# Side-chain requirements at a nanobody interface with an ankyrin repeat protein

The target is an ankyrin repeat domain-containing protein from Streptomycetaceae.

Target sequence: MTMADALKRENPWTPAHQAVELSEHATLTRVLDEGADADEVCCRMNLLMHAIDTEVDVANQSGEPIDSALTAVLLAYGADPHLAVNGETAYDWASELRHDMAIRLMDRFSTRQAKLKARFRSIRRR

Starting nanobody, numbered sequentially along the chain: ELQLVESGGGLVQAGGSLTVSCAASGFGGRTIFMGWSRQAPGKERELVAGINRFGGTFYADTVKGRFTISRDNAKNTLYLQMNSLKPEDTAMYYCARAAVDLRPGGTVQIYWGQGTQVTVSG

Predicted starting complex, target first:
């Protein structure tokens, strides 16, 4: 067995989590379009947690600023930053890892959801 | 370019213990998996232990319970603690690292060291 073959066999990731781990933005989008759950849990983390951790890992190993593309894709596909896995949320992970842009993105999507809900209530009034 | 250098091999009596280590230098992309493979004369190379970046470990059945993989990220060094060694463990031990190119559409590349010899005498 080659190292590459063993890596594929021993990788615990689902297709969506593997796309996150490898920073494959187009693959992640395609898997989500095909119906993968944007809140999918694998290996004690949901996709947002995994994206936040991966973006920080990429930055730490490359020396580049933290990228937010994986986080943004997941939020655009409806991932919920308030869901808890083992008592922690994506906000907790972003705070501990100091991924400030992920926090801002999660806040902006939460604020957008609140504004949309208020508009539906306003239309329904009367 | 990522370079891997193994050390710590040698001659040891059956039942003994040995630690091999692998120091990494340079850059080959984002490391996602590290491991130890071995090759005995006349045999194919086999992965005996691996560790992913979250600390999840893999062991081949032939070494499970006797070998322990660990890493020190601050020293960029991978370790294999080998206990209860048997003559069948005699092999060249190779460090390996899987790394992903940081560019979009990047591929996984496997980097190998030159190996360190472990010889277990009965």
């Amino acid at each position: 067995m080659t190292m590459a073959d063993a890596l594929k066999r021993e990788n615990p990731w689902t297709p969506a989590h593997q796309a996150v781990e490898l920073s494959e933005h187009a693959t992640l989008t395609r898997v989500l379009d095909e119906g993968a759950d944007a809140d999918e849990v694998c290996c004690r983390m949901n996709l947002l947690m995994h994206a936040i951790d991966t973006e920080v890992d990429v930055a730490n190993q490359s020396g580049e600023p933290i990228d937010s593309a994986l986080t943004a894709v997941l939020l655009a596909y409806g991932a919920d930053p308030h869901l808890a896995v083992n008592g922690e949320t994506a906000y907790d992970w972003a705070s501990e890892l100091r991924h400030d842009m992920a926090i801002r993105l999660m806040d902006r999507f939460s604020t957008r959801q609140a504004k949309l809900k208020a508009r539906f209530r306003s239309i329904r009034r009367r | 370019e990522l370079q891997l250098v193994e050390s710590g091999g040698g001659l040891v009596q059956a039942g003994g213990s040995l630690t091999v280590s692998c120091a990494a230098s340079g850059f080959g992309g984002r490391t996602i998996f590290m491991g130890w493979s071995r090759q005995a004369p006349g045999k194919e190379r086999e992965l005996v232990a691996g560790i992913n970046r979250f600390g999840g470990t893999f062991y081949a059945d032939t070494v499970k319970g006797r070998f322990t993989i660990s890493r020190d990220n601050a020293k960029n060094t991978l370790y294999l603690q080998m206990n209860s060694l048997k003559p069948e463990d005699t092999a060249m031990y190779y460090c390996a690292r899987a790394a992903v190119d940081l560019r979009p559409g990047g591929t996984v590349q496997i980097y190998w060291g030159q190996g360190t010899q472990v010889t277990v005498s009965g």

All structures and outcomes here are computed, so each verdict rests on prediction rather than measurement.

## The binding loops and the target's acidic patch

The short version for Arg30Phe+Arg53Lys is that binding is predicted to be far worse than for the starting design, which remains the reference. Binder Arg30, in CDR1, forms salt bridges with target Glu21 and Asp57, while binder Arg53, in CDR2, pairs with both and with target Asp53. The variant cannot be placed reliably. Phenylalanine has no charge and lysine lacks arginine's branched hydrogen-bonding group, so either mutation could be responsible.

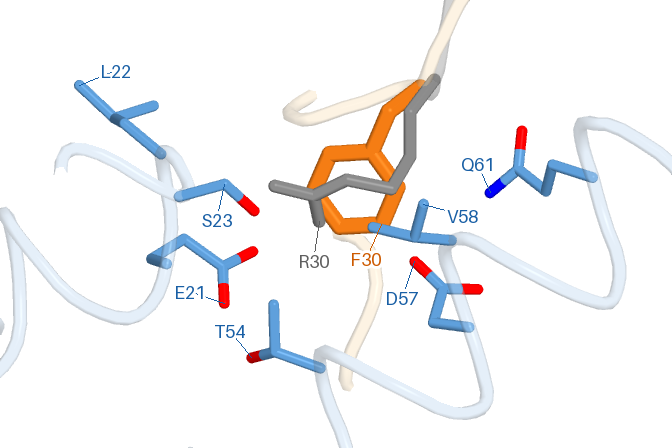
Arg30Phe overlaid on the reference pose, with the old side chain in gray, the new in orange, and target residues including Glu21, Asp57 and Gln61 in blue. Here and below, any dashes link polar atoms that lie close in one sampled model; the text counts only contacts that most of the models share.

The modelled interaction of the Thr31Gln+Phe33Arg variant loses much strength against the reference. In CDR1, the backbone of Thr31 hydrogen-bonds to target Gln61, and Phe33 rests against Met3 and Leu7 of the target's N-terminal helix. No dependable pose emerges after mutation. A charge beside those hydrophobic residues is plausibly costly, although the trial does not isolate it.

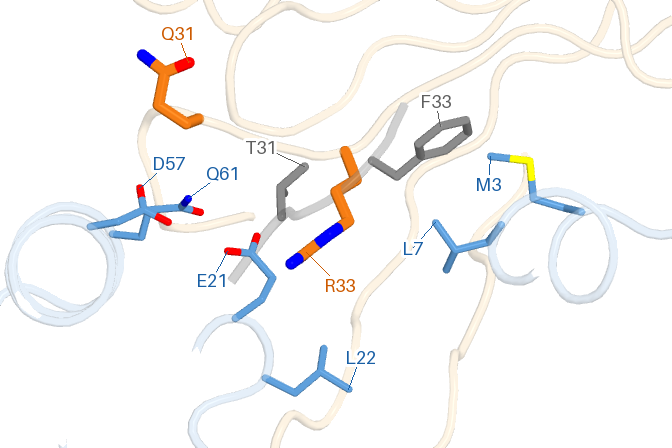
Thr31Gln+Phe33Arg overlaid on the reference pose, near target Met3, Leu7 and Gln61.

When Arg53Gln+Leu102Phe is put into the binder, predicted affinity falls steeply. Neutral glutamine cannot reproduce the salt bridges of binder Arg53, while the CDR3 mutation enlarges a residue that touches target Ser62. The variant's position is too uncertain for new contacts to be assigned.

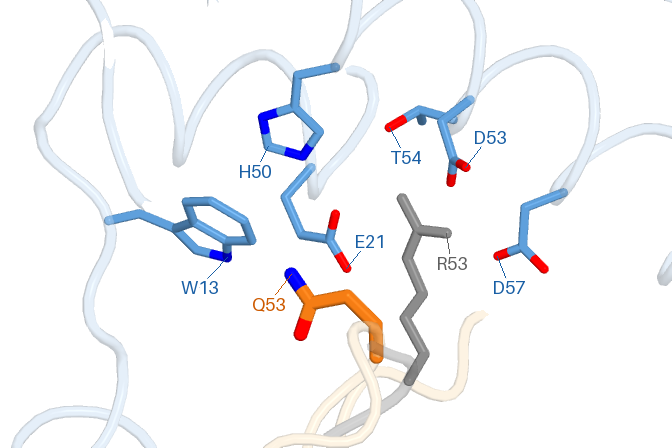
Arg53Gln overlaid on the reference pose, near target Trp13, Glu21, Asp53 and Asp57.

With Arg53Ile+Val100Ile in place, the binder is predicted to underperform the reference by a wide margin. Val100, in CDR3, only grazes target Leu22, whereas binder Arg53 supplies salt bridges and a hydrogen bond to target Thr54. The pose is again unresolved. Lysine, glutamine and isoleucine at position 53 all accompany large losses, suggesting a need for arginine, though none is tested alone.

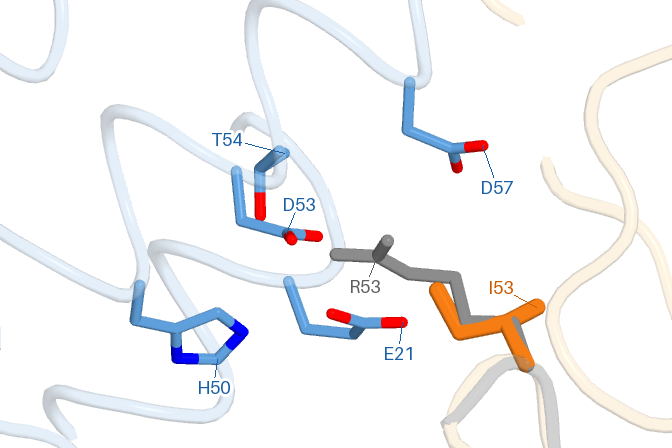
Arg53Ile overlaid on the reference pose, near target Glu21, Asp53, Thr54 and Asp57.

## Hydrophobic contacts of CDR3 and CDR1

The Leu102Phe+Ile110Met variant is compared with the reference, and its predicted binding is judged better. In CDR3, Phe102 keeps leucine's contact with target Ser62 and adds Gln61, while Met110 lies against target Ala4 where isoleucine meets Met3. Neither mutation can be credited alone, and both pass into the new reference. Since Phe102 is tolerated here, Arg53Gln is the likelier cause of the earlier loss.

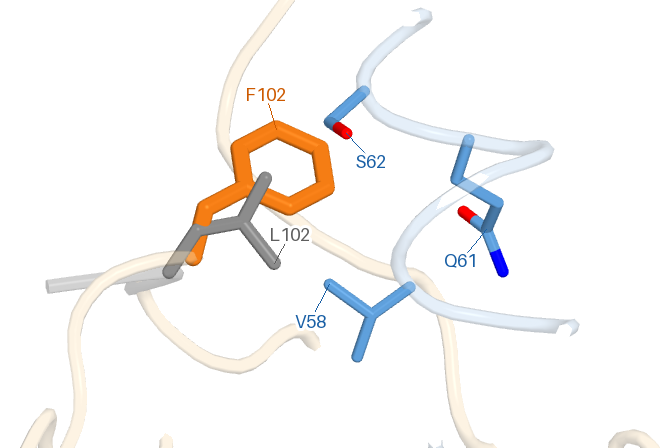
Leu102Phe beside target Val58, Gln61 and Ser62.

For Phe33Leu, in short, the prediction is better binding. Leucine preserves the packing against target Met3 and Leu7, and in the binder framework Leu47 gains contact with target Met1 and Trp112 with target Met3. A branched side chain of sufficient reach may fit this helix more comfortably than a rigid ring. Leu33 is carried forward.

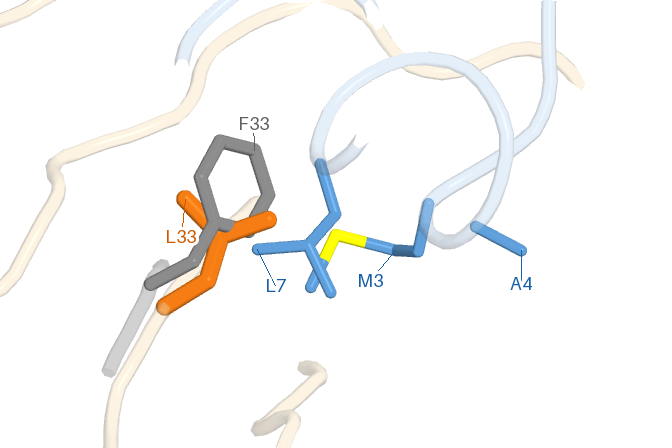
Phe33Leu beside target Met3, Ala4 and Leu7.

## Around target Glu21 and Leu22

The computed interaction of the Arg30Glu variant is far weaker than that of the reference. Binder Arg30 forms a salt bridge with target Asp57 and a hydrogen bond to the backbone of target Glu21; with glutamate, no trustworthy pose is found. Losing these bonds probably matters, and a carboxylate is also expected to be repelled by the acidic patch.

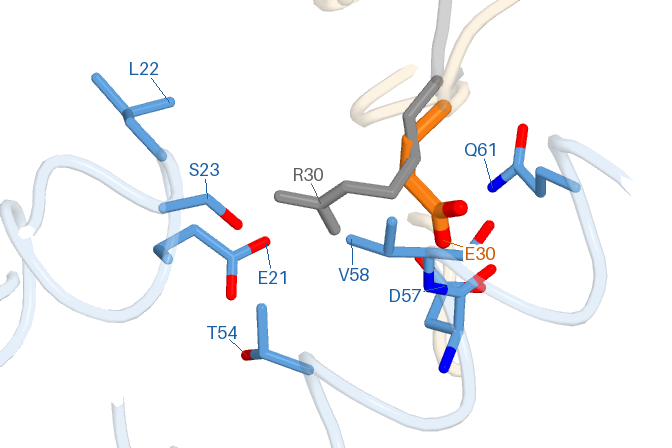
Arg30Glu overlaid on the reference pose, near target Glu21, Asp57, Val58 and Gln61.

When Val108Tyr is introduced, predicted affinity for the target rises. Valine at this CDR3 position contacts target Leu7, whereas tyrosine spans Leu7 and Leu22, suggesting that its ring fills space between them. Elsewhere, binder Asn52 gains a hydrogen bond to target Glu10, binder Phe58 reaches target Met1, and target Leu7 exchanges contact with binder Ile32 for Ala98. This variant becomes the reference.

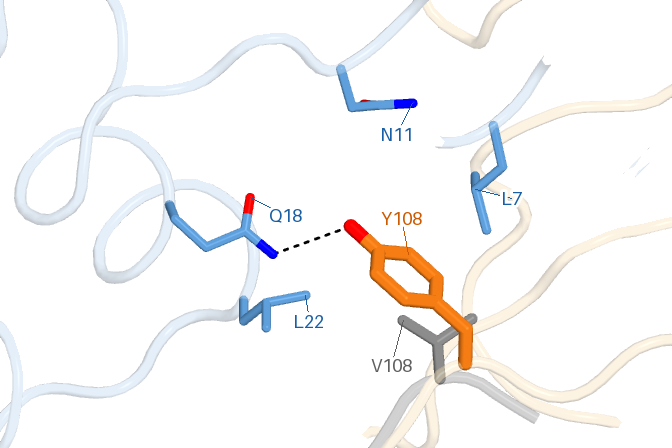
Val108Tyr among target Leu7, Asn11, Gln18 and Leu22.

## The target's N-terminus

With Phe58Arg in place, the binder falls far short of the reference in predicted binding. Phe58, in CDR2, lies against target Met1, Ala6 and Glu10. Arginine might seem a natural partner for that glutamate, yet it scarcely reaches it, and binder Leu47 loses its packing and backbone hydrogen bond with target Met1. The aromatic ring appears to help seat the target's terminus.

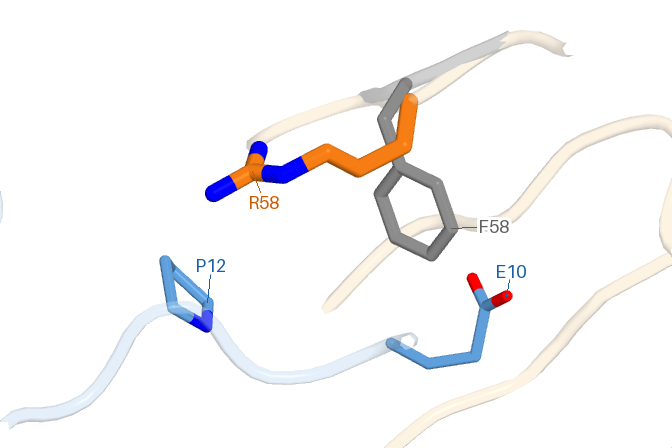
Phe58Arg near target Glu10 and Pro12, with the reference binder overlaid on the variant's pose.

Set against the reference, the Leu33Val variant is judged far worse in modelled binding. Binder Leu33 touches target Met3, Ala6 and Leu7, but valine retains only Leu7. The hydrogen bonds from binder Leu47 to target Met1 and from binder Asn52 to target Glu10 also disappear. Valine is probably too short, which places leucine at a favorable size between it and phenylalanine.

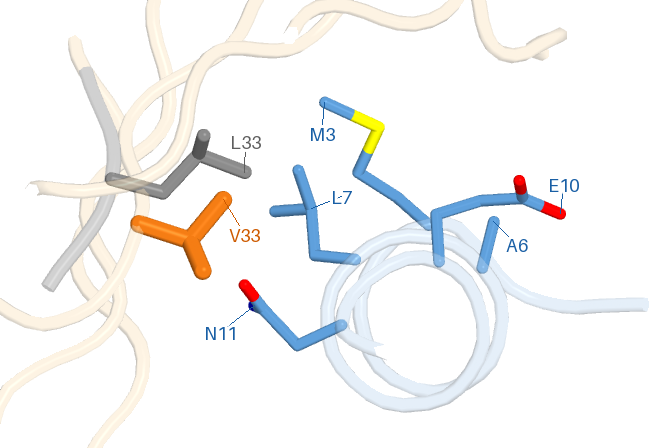
Leu33Val beside target Met3, Ala6, Leu7 and Glu10.

## Between the rim and the core of the interface

The short version for Gly105Tyr is that much worse binding is expected. Both residues merely brush target Glu24 from CDR3. Elsewhere, binder Leu33 loses target Ala6 and binder Leu47 loses target Met1, although binder Phe58 gains target Leu7. The local contacts do not explain the result; glycine may permit a loop shape that tyrosine disfavors.

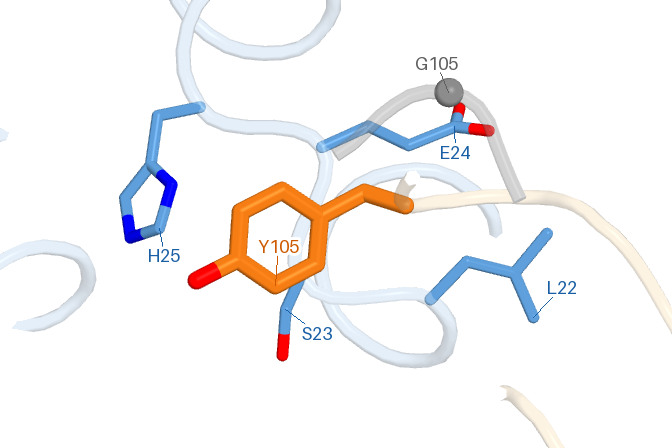
Gly105Tyr near target Leu22, Ser23, Glu24 and His25.

The predicted interaction of the Arg30Pro+Met110Ile variant weakens greatly against the reference. Proline keeps only the contact with target Val58, giving up arginine's salt bridge and hydrogen bond, while binder position 110 meets target Met3 either way. Despite some gains elsewhere, binder Phe102 loses target Gln61 and Ser62, and binder Tyr108 loses target Leu22. Proline is the likelier cause, in keeping with the other replacements of Arg30.

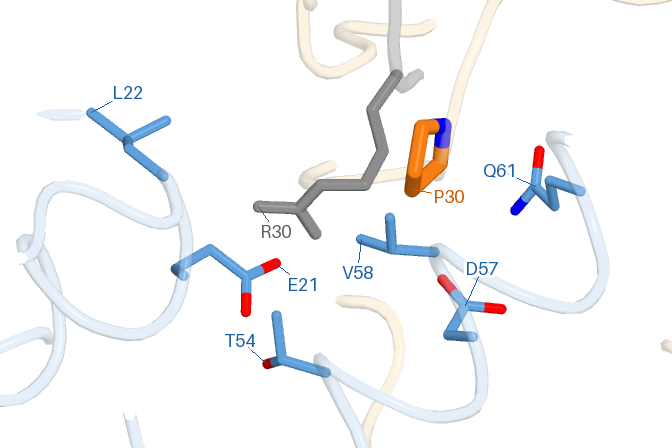
Arg30Pro beside target Glu21, Asp57, Val58 and Gln61.

When Phe27Ser is put into CDR1, computed affinity drops sharply. Neither side chain has a persistent contact with the target, yet binder Phe102 loses target Val58 and binder Tyr108 loses target Leu22. The effect appears indirect, perhaps because the ring supports the arrangement of the binding loops.

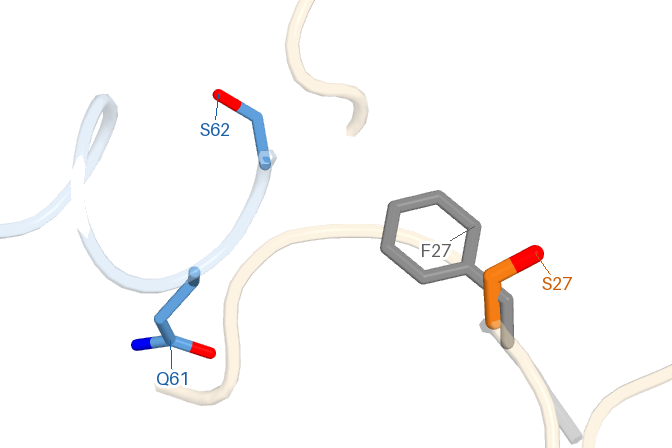
Phe27Ser near target Gln61 and Ser62.

With Gly35Trp in place, the binder is expected to underperform the reference severely. Gly35, at the end of CDR1, hardly meets target Met3. Tryptophan does pack against it, but the pose shifts: binder Leu33 loses target Met3 and Ala6, and binder Leu47 loses its backbone hydrogen bond to target Met1. The indole probably takes up room that the helix needs.

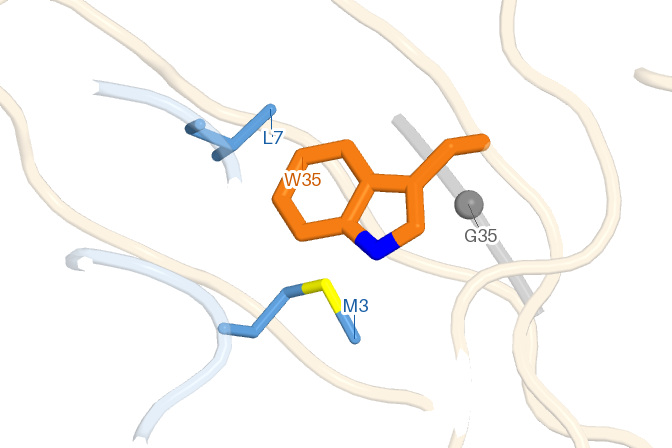
Gly35Trp beside target Met3 and Leu7.

The Pro104Asn+Met110Ile variant is assessed against the reference, and its predicted binding is judged better. Position 104 in CDR3 makes no lasting target contact before or after, while binder Ile110 covers target Ala4 as well as Met3. Binder Arg30 trades packing against target Val58 and Gln61 for a salt bridge with Asp53 and a hydrogen bond to Thr54. Target Gln61 gains contact with binder Phe27 but loses its hydrogen bond to binder Thr31. Removing proline may let the loop settle differently, but the mutations' effects are not separated, and both are kept.

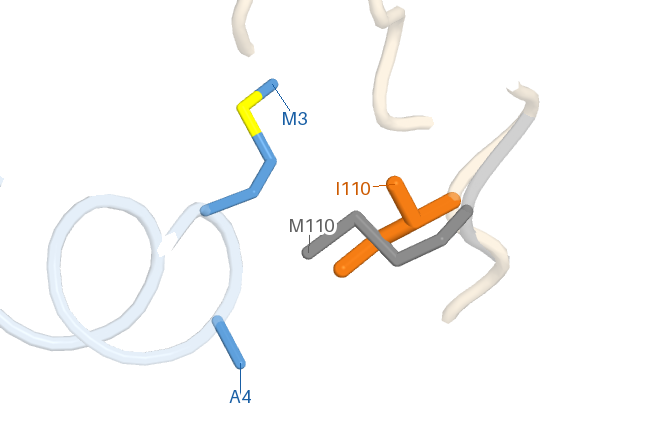
Met110Ile beside target Met3 and Ala4, with the reference binder overlaid on the variant's pose.

## The interface as a whole

The best design carries Phe33Leu+Leu102Phe+Pro104Asn+Val108Tyr, with position 110 back at its original isoleucine. It is predicted to bind far better than the starting design, and its interface is modelled with confidence.

Final sequence: ELQLVESGGGLVQAGGSLTVSCAASGFGGRTILMGWSRQAPGKERELVAGINRFGGTFYADTVKGRFTISRDNAKNTLYLQMNSLKPEDTAMYYCARAAVDFRNGGTYQIYWGQGTQVTVSG

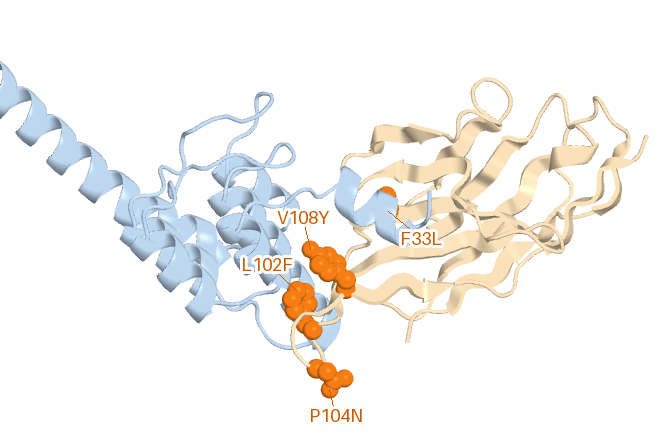
The final complex, with the target in pale blue, the binder in pale orange and the side chains that differ from the start as orange spheres.

The predictions favor arginine at binder positions 30 and 53, facing target Glu21, Asp53 and Asp57. Around the target's N-terminus they favor a hydrophobic binder surface, with leucine at 33 and phenylalanine at 58, supported by Leu47, Ile110 and Trp112. Aromatic residues suit CDR3: in the final model, Tyr108 bridges target Leu7 and Leu22 and hydrogen-bonds to target Trp13 and Gln18, while Phe102, never tested alone, lies against target residues including Leu22, Val58 and Gln61.

The predictions disfavor replacing either binder arginine, shortening Leu33, placing a positive charge at 33 or 58, and putting bulky rings in place of Gly35 or Gly105. They also favor keeping Phe27, which appears to matter even when it makes little direct contact with the target.